# A minibinder against a Mycobacteroides nitroreductase domain protein

The starting design is a 69-residue minibinder that lays two of its three helices against a mostly helical patch on a nitroreductase domain-containing protein from Mycobacteroides.

Target sequence: MTSTERLDVAAVDYVLSTTRSVRRRLDFDRPLPRAVIEEAIKVAVQAPTGGGVPRWHWYVIDDPGLKQQLADLLQAQFSNGKGDGYFEMIASVSGAEHAEKLRVSTMHLVDNYHRLPYIVIPTMWNPVPLGELDSYASNLVYGSIMPAAWSFLLALRARGVGSAWTAGSLQQEDKVREIVGIDPDHRPIAVFPVAYTIGTDFKPVARETSSIVHWNRA

Starting binder: SDDDDEEEEAMGYNMGANMLVFLEDPHIKKKAAEVFERLLEKFIEKHGTGYPIIERALARTRAALARLN

This is the structural model for those sequences.
Amino acid sequence: MTSTERLDVAAVDYVLSTTRSVRRRLDFDRPLPRAVIEEAIKVAVQAPTGGGVPRWHWYVIDDPGLKQQLADLLQAQFSNGKGDGYFEMIASVSGAEHAEKLRVSTMHLVDNYHRLPYIVIPTMWNPVPLGELDSYASNLVYGSIMPAAWSFLLALRARGVGSAWTAGSLQQEDKVREIVGIDPDHRPIAVFPVAYTIGTDFKPVARETSSIVHWNRA
Amino acid sequence: SDDDDEEEEAMGYNMGANMLVFLEDPHIKKKAAEVFERLLEKFIEKHGTGYPIIERALARTRAALARLN
């Protein structure tokens, strides 16, 4: 009997290398079954946790009233020129053409946010004030949710579902917590817009690795 | 009211100014920090003091510039 336990490396590498933040190609009109979200979260929680103890809590929002309130919060940061400082600063780092492309894609998501099938907010349980954590403890705590959050996006990608890693509304974290009913000890780390994508032909980005890989002390 | 609008605008500046933590090249970081300082000062010129988020962003930006001298 031939082995059927081999991984399909090409498929795995394809998902890992082509999962992108998606804003313009989110399909706001295509229904997305809850089972797809549940399956993606089941995969995501296989990620490693600090000390082997999961600290995550996942908030999944499909209620139209709650989506509208989250949309209003995001619009307050970007609409009517409110985001101009952010995009001016991006332009100074990455150039005006890049900043304009980002602004267009960002505003497309902002303007359609209320139409998302789901908004998913991963949180980590952490009752200790962040300023009281040293760098080791901080790495352990955030390292217990960030891998799961990324695995969630990969699981979505594999199912034709897109998202974008956004956290801008979390400058108003207390308002997000109040809108959604998030426990005071659950610290949100991102606010994921979730929808099927229009097409699946996303491309890898070119990134040079020779300058960032350090073999031994060489 | 109008105070909410200015606070909301200030959040955009804070979000952008935090990009300094991701800039490793000291020449790029210095140029960005100089621009960020100017933009944060313009906010204060336009809207006055009393926006702690801007004041903290400006302080962090100035501290980064001082370390690059």
């Amino acid at each position: 009997m031939t082995s059927t336990e081999r991984l399909d490396v090409a498929a795995v590498d394809y998902v890992l290398s082509t999962t992108r933040s998606v804003r313009r190609r989110l399909d706001f009109d295509r229904p997305l079954p809850r089972a797809v979200i549940e399956e993606a979260i089941k995969v995501a929680v296989q990620a490693p946790t600090g000390g082997g103890v999961p600290r995550w809590h996942w908030y999944v929002i499909d209620d139209p009233g709650l989506k509208q309130q989250l949309a209003d919060l995001l619009q307050a940061q970007f609409s009517n020129g409110k985001g101009d400082g952010y995009f001016e600063m991006i332009a100074s780092v990455s150039g005006a053409e890049h900043a304009e492309k980002l602004r267009v894609s960002t505003m497309h998501l902002v303007d359609n946010y209320h139409r998302l099938p789901y908004i998913v907010i991963p949180t980590m349980w952490n009752p200790v004030p962040l300023g009281e954590l040293d760098s080791y403890a901080s790495n352990l705590v955030y390292g217990s949710i960030m891998p799961a959050a990324w695995s969630f996006l990969l699981a979505l990608r594999a199912r034709g579902v897109g998202s974008a890693w956004t956290a801008g509304s979390l400058q108003q974290e207390d308002k997000v917590r109040e809108i959604v009913g998030i426990d005071p000890d659950h610290r949100p780390i991102a606010v994921f817009p979730v929808a099927y994508t229009i097409g699946t032909d996303f491309k890898p980005v070119a990134r040079e690795t020779s300058s960032i890989v350090h073999w031994n002390r060489a | 009211s109008d105070d909410d609008d200015e606070e909301e605008e200030a959040m955009g500046y804070n979000m952008g100014a935090n990009m300094l933590v991701f800039l490793e090249d000291p020449h790029i970081k210095k140029k960005a920090a100089e621009v960020f300082e100017r933009l944060l000062e313009k906010f204060i010129e336009k809207h006055g003091t009393g926006y702690p988020i801007i004041e903290r962003a400006l302080a962090r930006t100035r501290a980064a510039l001082a370390r690059l001298n």

Binder helix 1 does most of the touching: D5 and E8 form salt bridges with target K82, M11 and N14 hydrogen-bond to target Q171, and M15 rests on target F78 and Y86. Side chains from binder helices 1 and 2 gather around target M89. Every structure and outcome here is a computed prediction, with no laboratory measurement behind it. Each variant is made from, and compared with, the working design, meaning the best so far.

1. After G16A, the predicted affinity is far lower. Binder G16, in helix 1, only grazes target Y86 and M89, and with alanine the binder has no reliable placement. The helix may pass too close to the target to fit even a methyl group.

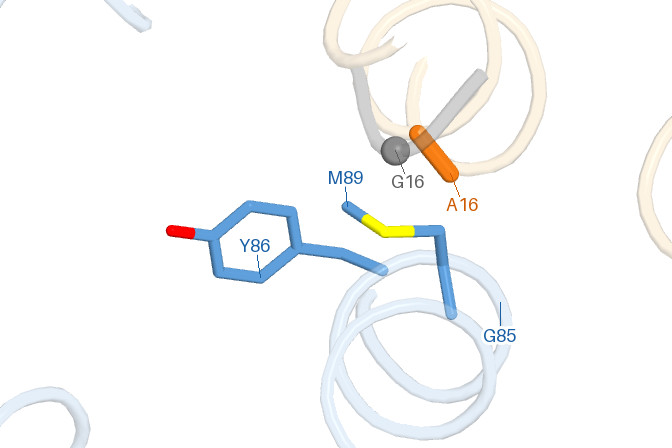
G16A, with the old residue in gray, the new in orange, and target G85, Y86 and M89 in blue. Here and below, any dashes link polar atoms that lie close in one sampled model; the text goes by what most predictions agree on, which may be fewer bonds.

2. When L39F is modeled, the complex is strongly destabilized. Binder L39 reaches from helix 2 onto target M89, whereas the phenylalanine variant finds no convincing pose. A broad, rigid ring probably fits poorly in the leucine's space.

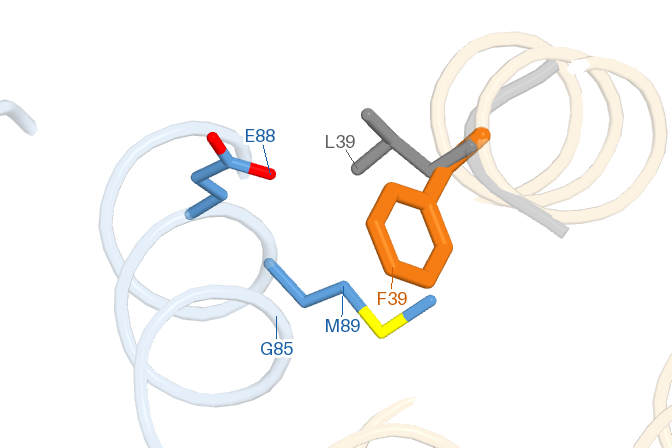
L39F overlaid on the earlier pose, with target G85, E88 and M89.

3. For the Y13N variant, binding is expected to deteriorate sharply. The tyrosine on binder helix 1 covers target G85 and M89, and without it the docking becomes uncertain. Glycine leaves a flat spot on a helix, which a ring presumably covers better than a short amide.

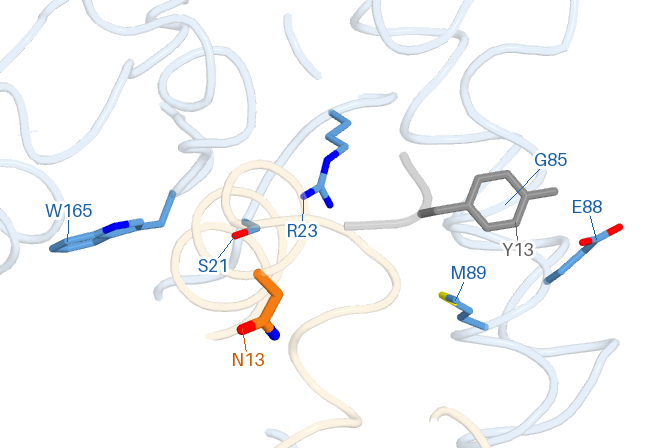
Y13N overlaid on the earlier pose, near target G85, E88 and M89.

4. After G12Q/G16L/A17V, the computed affinity is much lower. Binder G12 makes a backbone hydrogen bond with target Y86, G16 lies close by, and A17 touches target M89. Enlarging all three leaves no dependable pose, which suggests crowding without singling out one swap.

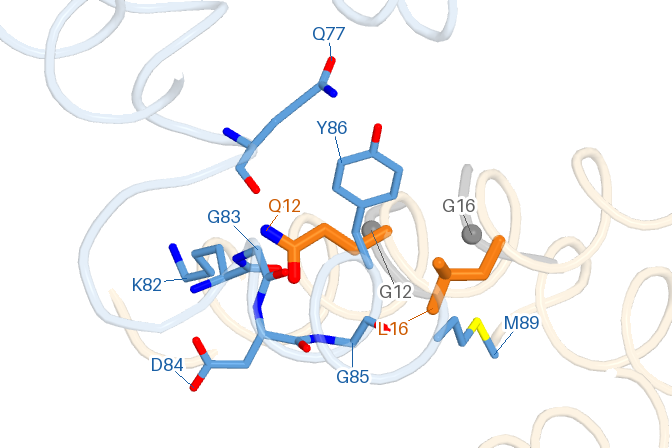
G12Q and G16L overlaid on the earlier pose, with target Q77, K82 through Y86, and M89.

5. When M11L is modeled, the complex is stabilized, and this becomes the working design. Leucine keeps the methionine's contacts with target Q77 and Q172 and the backbone hydrogen bond to Q171, and adds packing against Q171. Binder M15 also reaches target G168, so the shorter, branched side chain may let helix 1 seat more snugly.

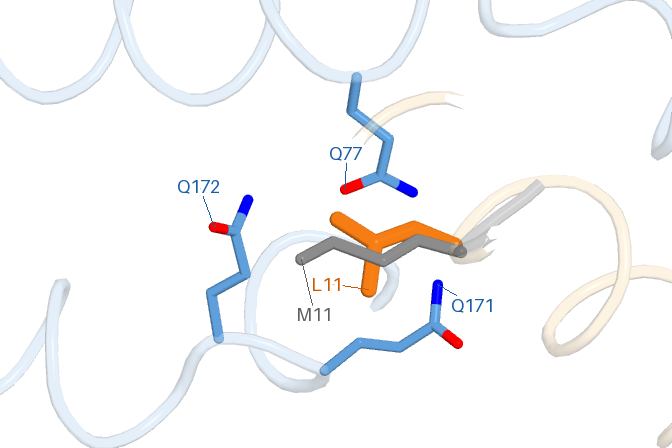
M11L among target Q77, Q171 and Q172.

6. For E8N/E9I/A66E, predicted binding improves, and all three swaps are carried forward. Binder position 8 gives up its salt bridge to target K82, keeps A76 and gains Q77. Binder I9 lies against K82, which E9 only brushed, while position 66 in helix 3 makes no lasting target contact. Isoleucine plausibly suits the lysine's hydrocarbon stem, but the credit cannot be divided.

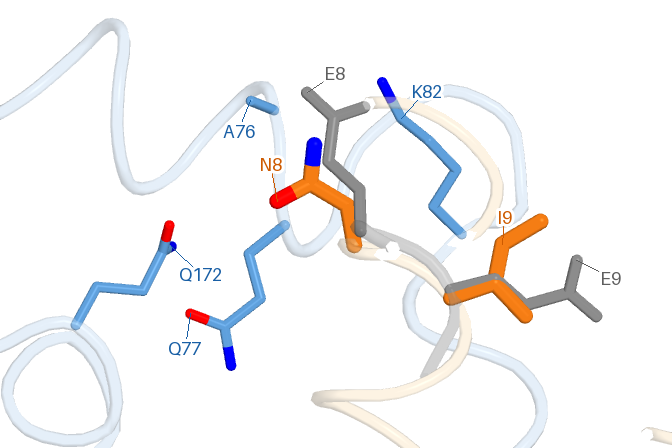
E8N and E9I with target A76, Q77, K82 and Q172.

7. After A17G/M19D/L39G, the predicted affinity falls steeply. In the working design, binder A17 touches target M89, M19 meets target I90, and L39 spans target E88 and M89. The variant cannot be placed with confidence. Removing two nonpolar side chains and putting a charge beside I90 probably undoes the hydrophobic patch, and the glycines may also loosen the helices.

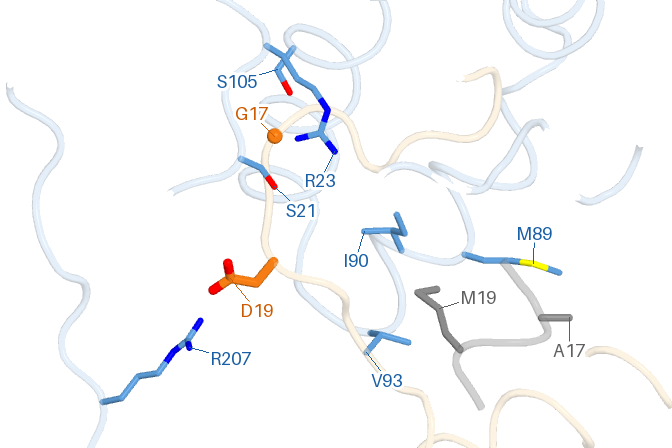
M19D and A17G overlaid on the earlier pose, near target M89, I90 and V93.

8. When G12S is modeled, the complex is essentially unaffected, and the working design keeps glycine. Binder G12 by now only skims target G85 and Y86. Serine hydrogen-bonds to the backbone of target Q77 and K82 and touches G83. The new bonds may merely repay the cost of stripping water from these polar groups.

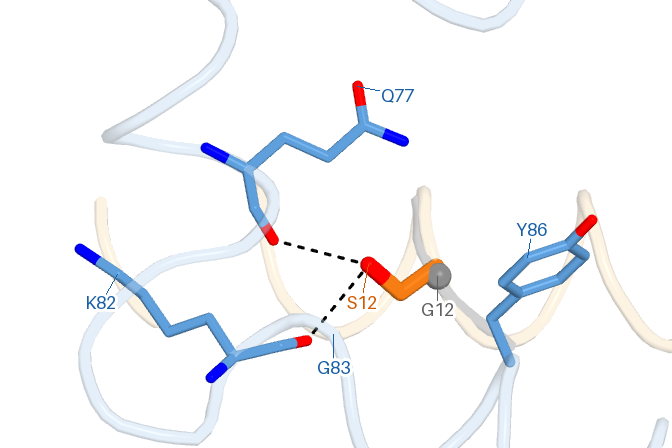
G12S with target Q77, K82, G83 and Y86.

9. For M19I/I28Q, binding is predicted to improve, and both swaps join the working design. Binder I19 rests on target I90 as the methionine did, and Q28 in helix 2 just reaches target V93, where I28 had no persistent contact. A less flexible side chain at 19 or a more polar one at 28 could help, but the contacts do not explain the gain.

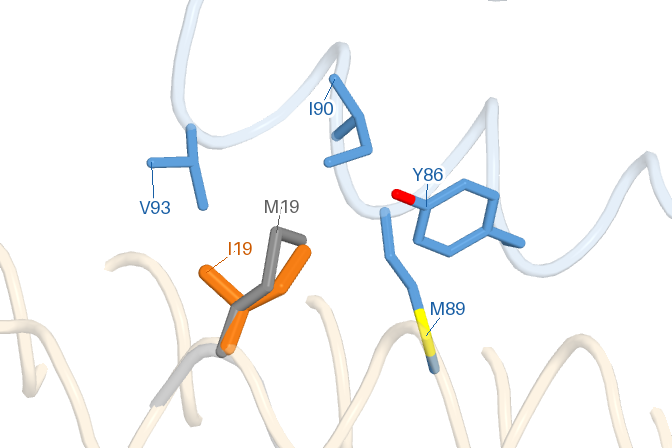
M19I with target Y86, M89, I90 and V93.

10. After F36W, the modeled affinity is far lower. Tryptophan on binder helix 2 keeps the phenylalanine's contacts with target M89 and V93 and even adds a hydrogen bond to S92. The contacts alone give no reason for the loss, though the larger ring may strain the fit.

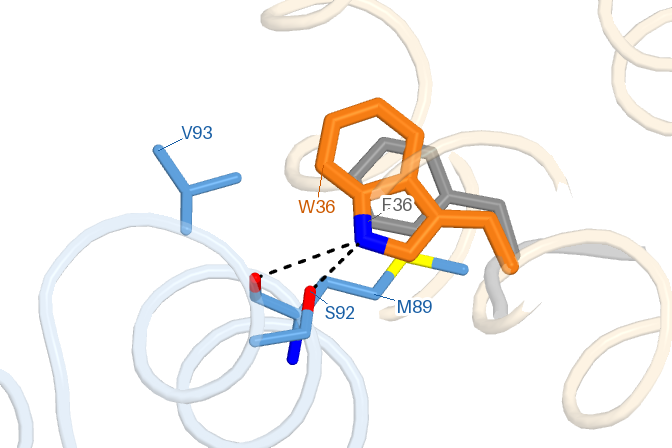
F36W with target M89, S92 and V93.

11. When G12S/G16A/A32L is modeled, the complex is greatly destabilized. Binder S12 bonds to the target backbone at K82, G83, G85 and Y86, A16 presses on target M89, and position 32 trades a faint touch on target V93 for packing on S92. Binder I19 gains target Y86 and M89, but binder M15, A17 and V35 lose G168, M89 and S92 respectively. The added bulk seems to shift the whole interface.

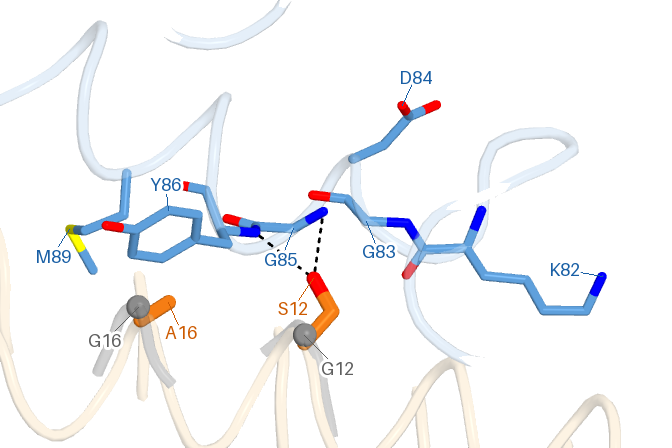
G12S and G16A with target K82 through Y86, and M89.

12. For D4A/M15F, computed binding deteriorates. Binder position 4 has no stable target contact either way. Phenylalanine at 15 keeps target Y86 and G168 and gains Q171, but loses F78. That loss is the likelier cause, since a flexible methionine can reach where a ring cannot, although neither swap is tested alone.

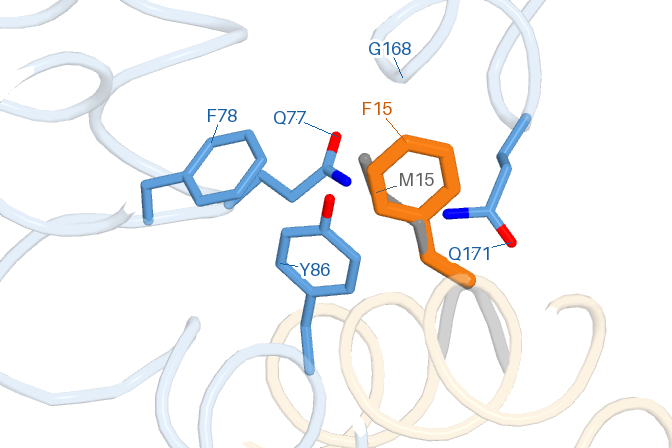
M15F with target Q77, F78, Y86, G168 and Q171.

13. After G12S/G16A/L39K, the expected affinity is much lower. Binder K39 keeps target M89 and forms a salt bridge with E88, while binder S12 and N8 gain hydrogen bonds to the target backbone. But binder A16 now bears on target Y86 and M89, and A17 loses M89. The polar gains apparently cannot offset the disturbed packing.

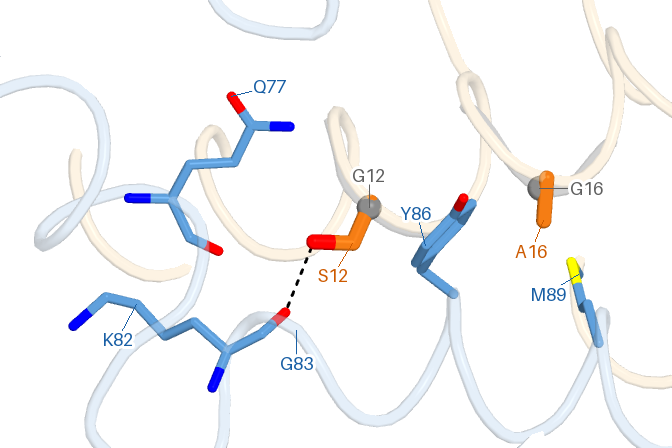
G12S and G16A with target Q77, K82, G83, Y86 and M89.

14. When G16A alone is modeled on the current working design, the complex is again strongly destabilized. This time there is a pose to inspect: the methyl meets target Y86 and M89, and binder A17 and L40 both lose M89, although N8 gains a bond to the backbone of target A76. The methyl appears to act as a wedge, which could also account for variants 11 and 13.

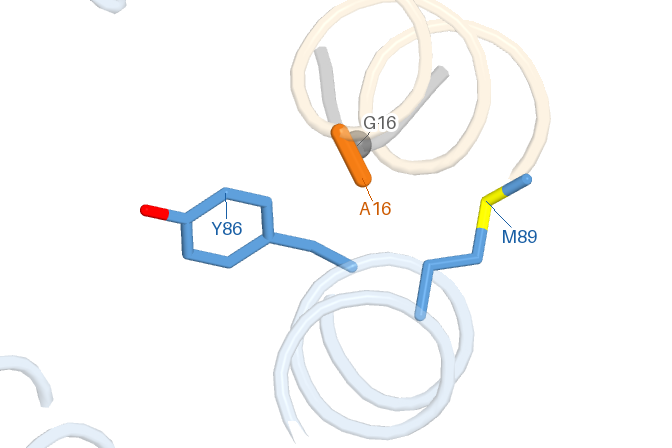
G16A with target Y86 and M89.

15. For D5H/A17E/L39M, binding is predicted to deteriorate severely. The swaps remove the binder aspartate that pairs with target K82 and alter two residues touching target M89, and no trustworthy pose results. A glutamate in alanine's small nonpolar space is a reasonable suspect, but any of the three may contribute.

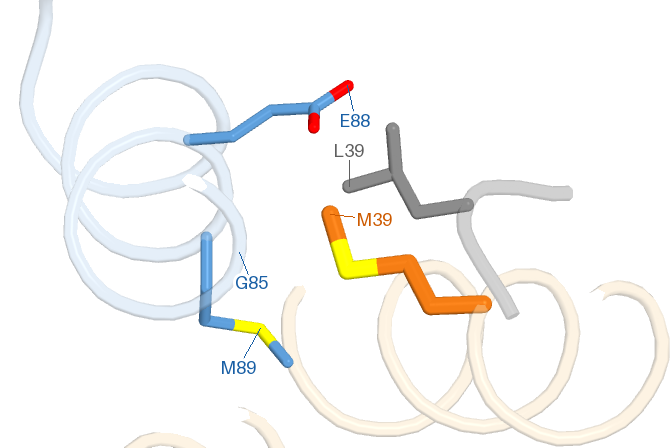
L39M with target G85, E88 and M89.

16. After G12S/N69S, the predicted affinity is about the same, and neither swap is kept. Binder S12 again replaces glycine's light touch with bonds to the backbone of target Q77 and K82, while the terminal residue 69 has no steady partner. As in variant 8, extra hydrogen bonds bring no evident advantage.

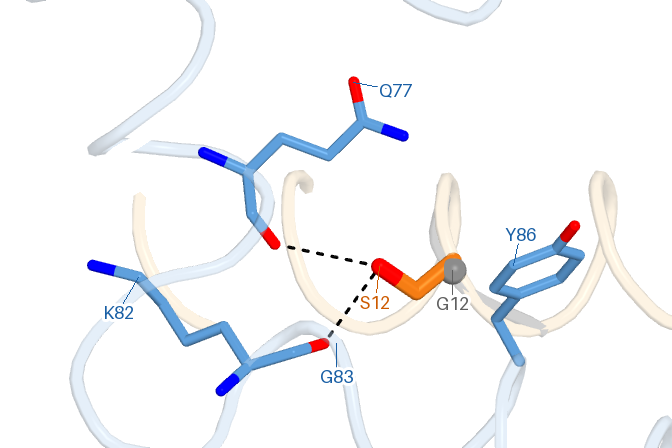
G12S beside target Q77, K82, G83 and Y86.

17. When A32L/F36W is modeled, the complex is heavily destabilized. Binder A32 only grazed target V93, whereas L32 lies on M89 and S92, and binder W36 exchanges target V93 for G85 while keeping M89. Binder M15, A17 and V35 lose the same contacts as in variant 11. The shared leucine may drive that shift, though F36W is already costly alone.

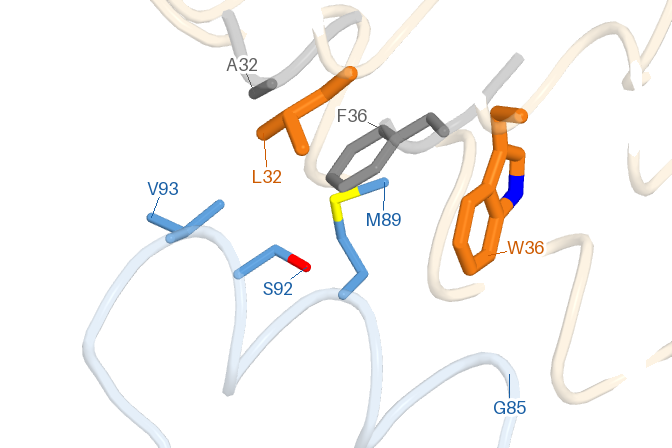
F36W and A32L with target G85, M89, S92 and V93.

18. For I9E/I19M/K46E, binding is expected to be far weaker. Binder I9 and I19, which lie on target K82 and I90, revert to their starting residues, and K46, with no regular target contact, reverses its charge. No credible pose emerges. This fits a role for the isoleucines, but an effect of the charge reversal on helix 2 cannot be excluded.

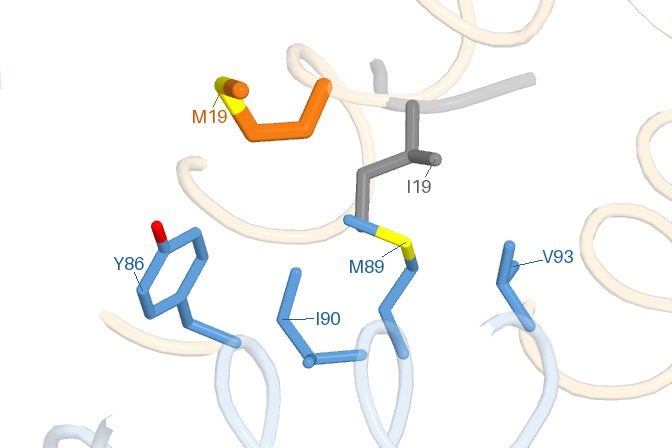
I19M with target Y86, M89, I90 and V93.

The best design overall is variant 9, which carries E8N/E9I/M11L/M19I/I28Q/A66E. Its interface is modeled with confidence, and its predicted binding is far better than that of the start.

Final binder: SDDDDEENIALGYNMGANILVFLEDPHQKKKAAEVFERLLEKFIEKHGTGYPIIERALARTRAALERLN

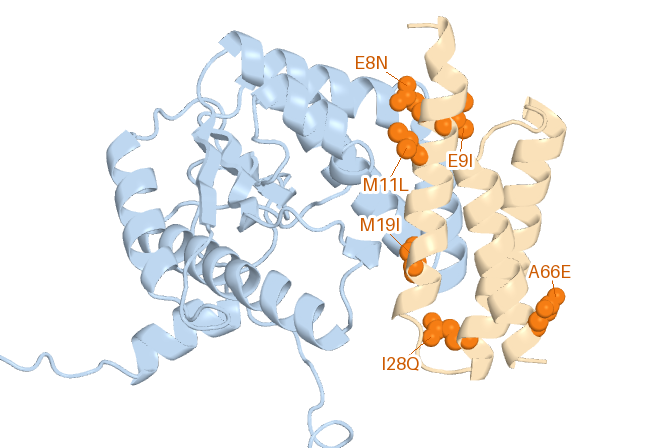
The final complex, with the target pale blue, the binder pale orange and the changed side chains as orange spheres.

Against this target, the predictions favor a close nonpolar fit around target M89, made by a small alanine at binder position 17, phenylalanine at 36 and leucines at 39 and 40. Beside them, binder Y13 covers target G85 and I19 meets target I90. Along helix 1 they favor leucine at 11 among the target's glutamines, a flexible methionine at 15 reaching target F78, and, as part of a joint change, N8 and I9 beside target Q77 and K82. The best design also retains the polar links from binder D5 to target K82 and from binder N14 to target Q171.

The predictions call for glycine at binder position 16, while 12 accepts glycine or serine. They disfavor a larger ring at 36, phenylalanine at 39 and a short polar residue at 13. From combined swaps only, they also argue against a ring at 15, bulk at 32 and acidic residues at 17 or 19. Preserving the packing around target M89 appears to matter more than adding hydrogen bonds or salt bridges.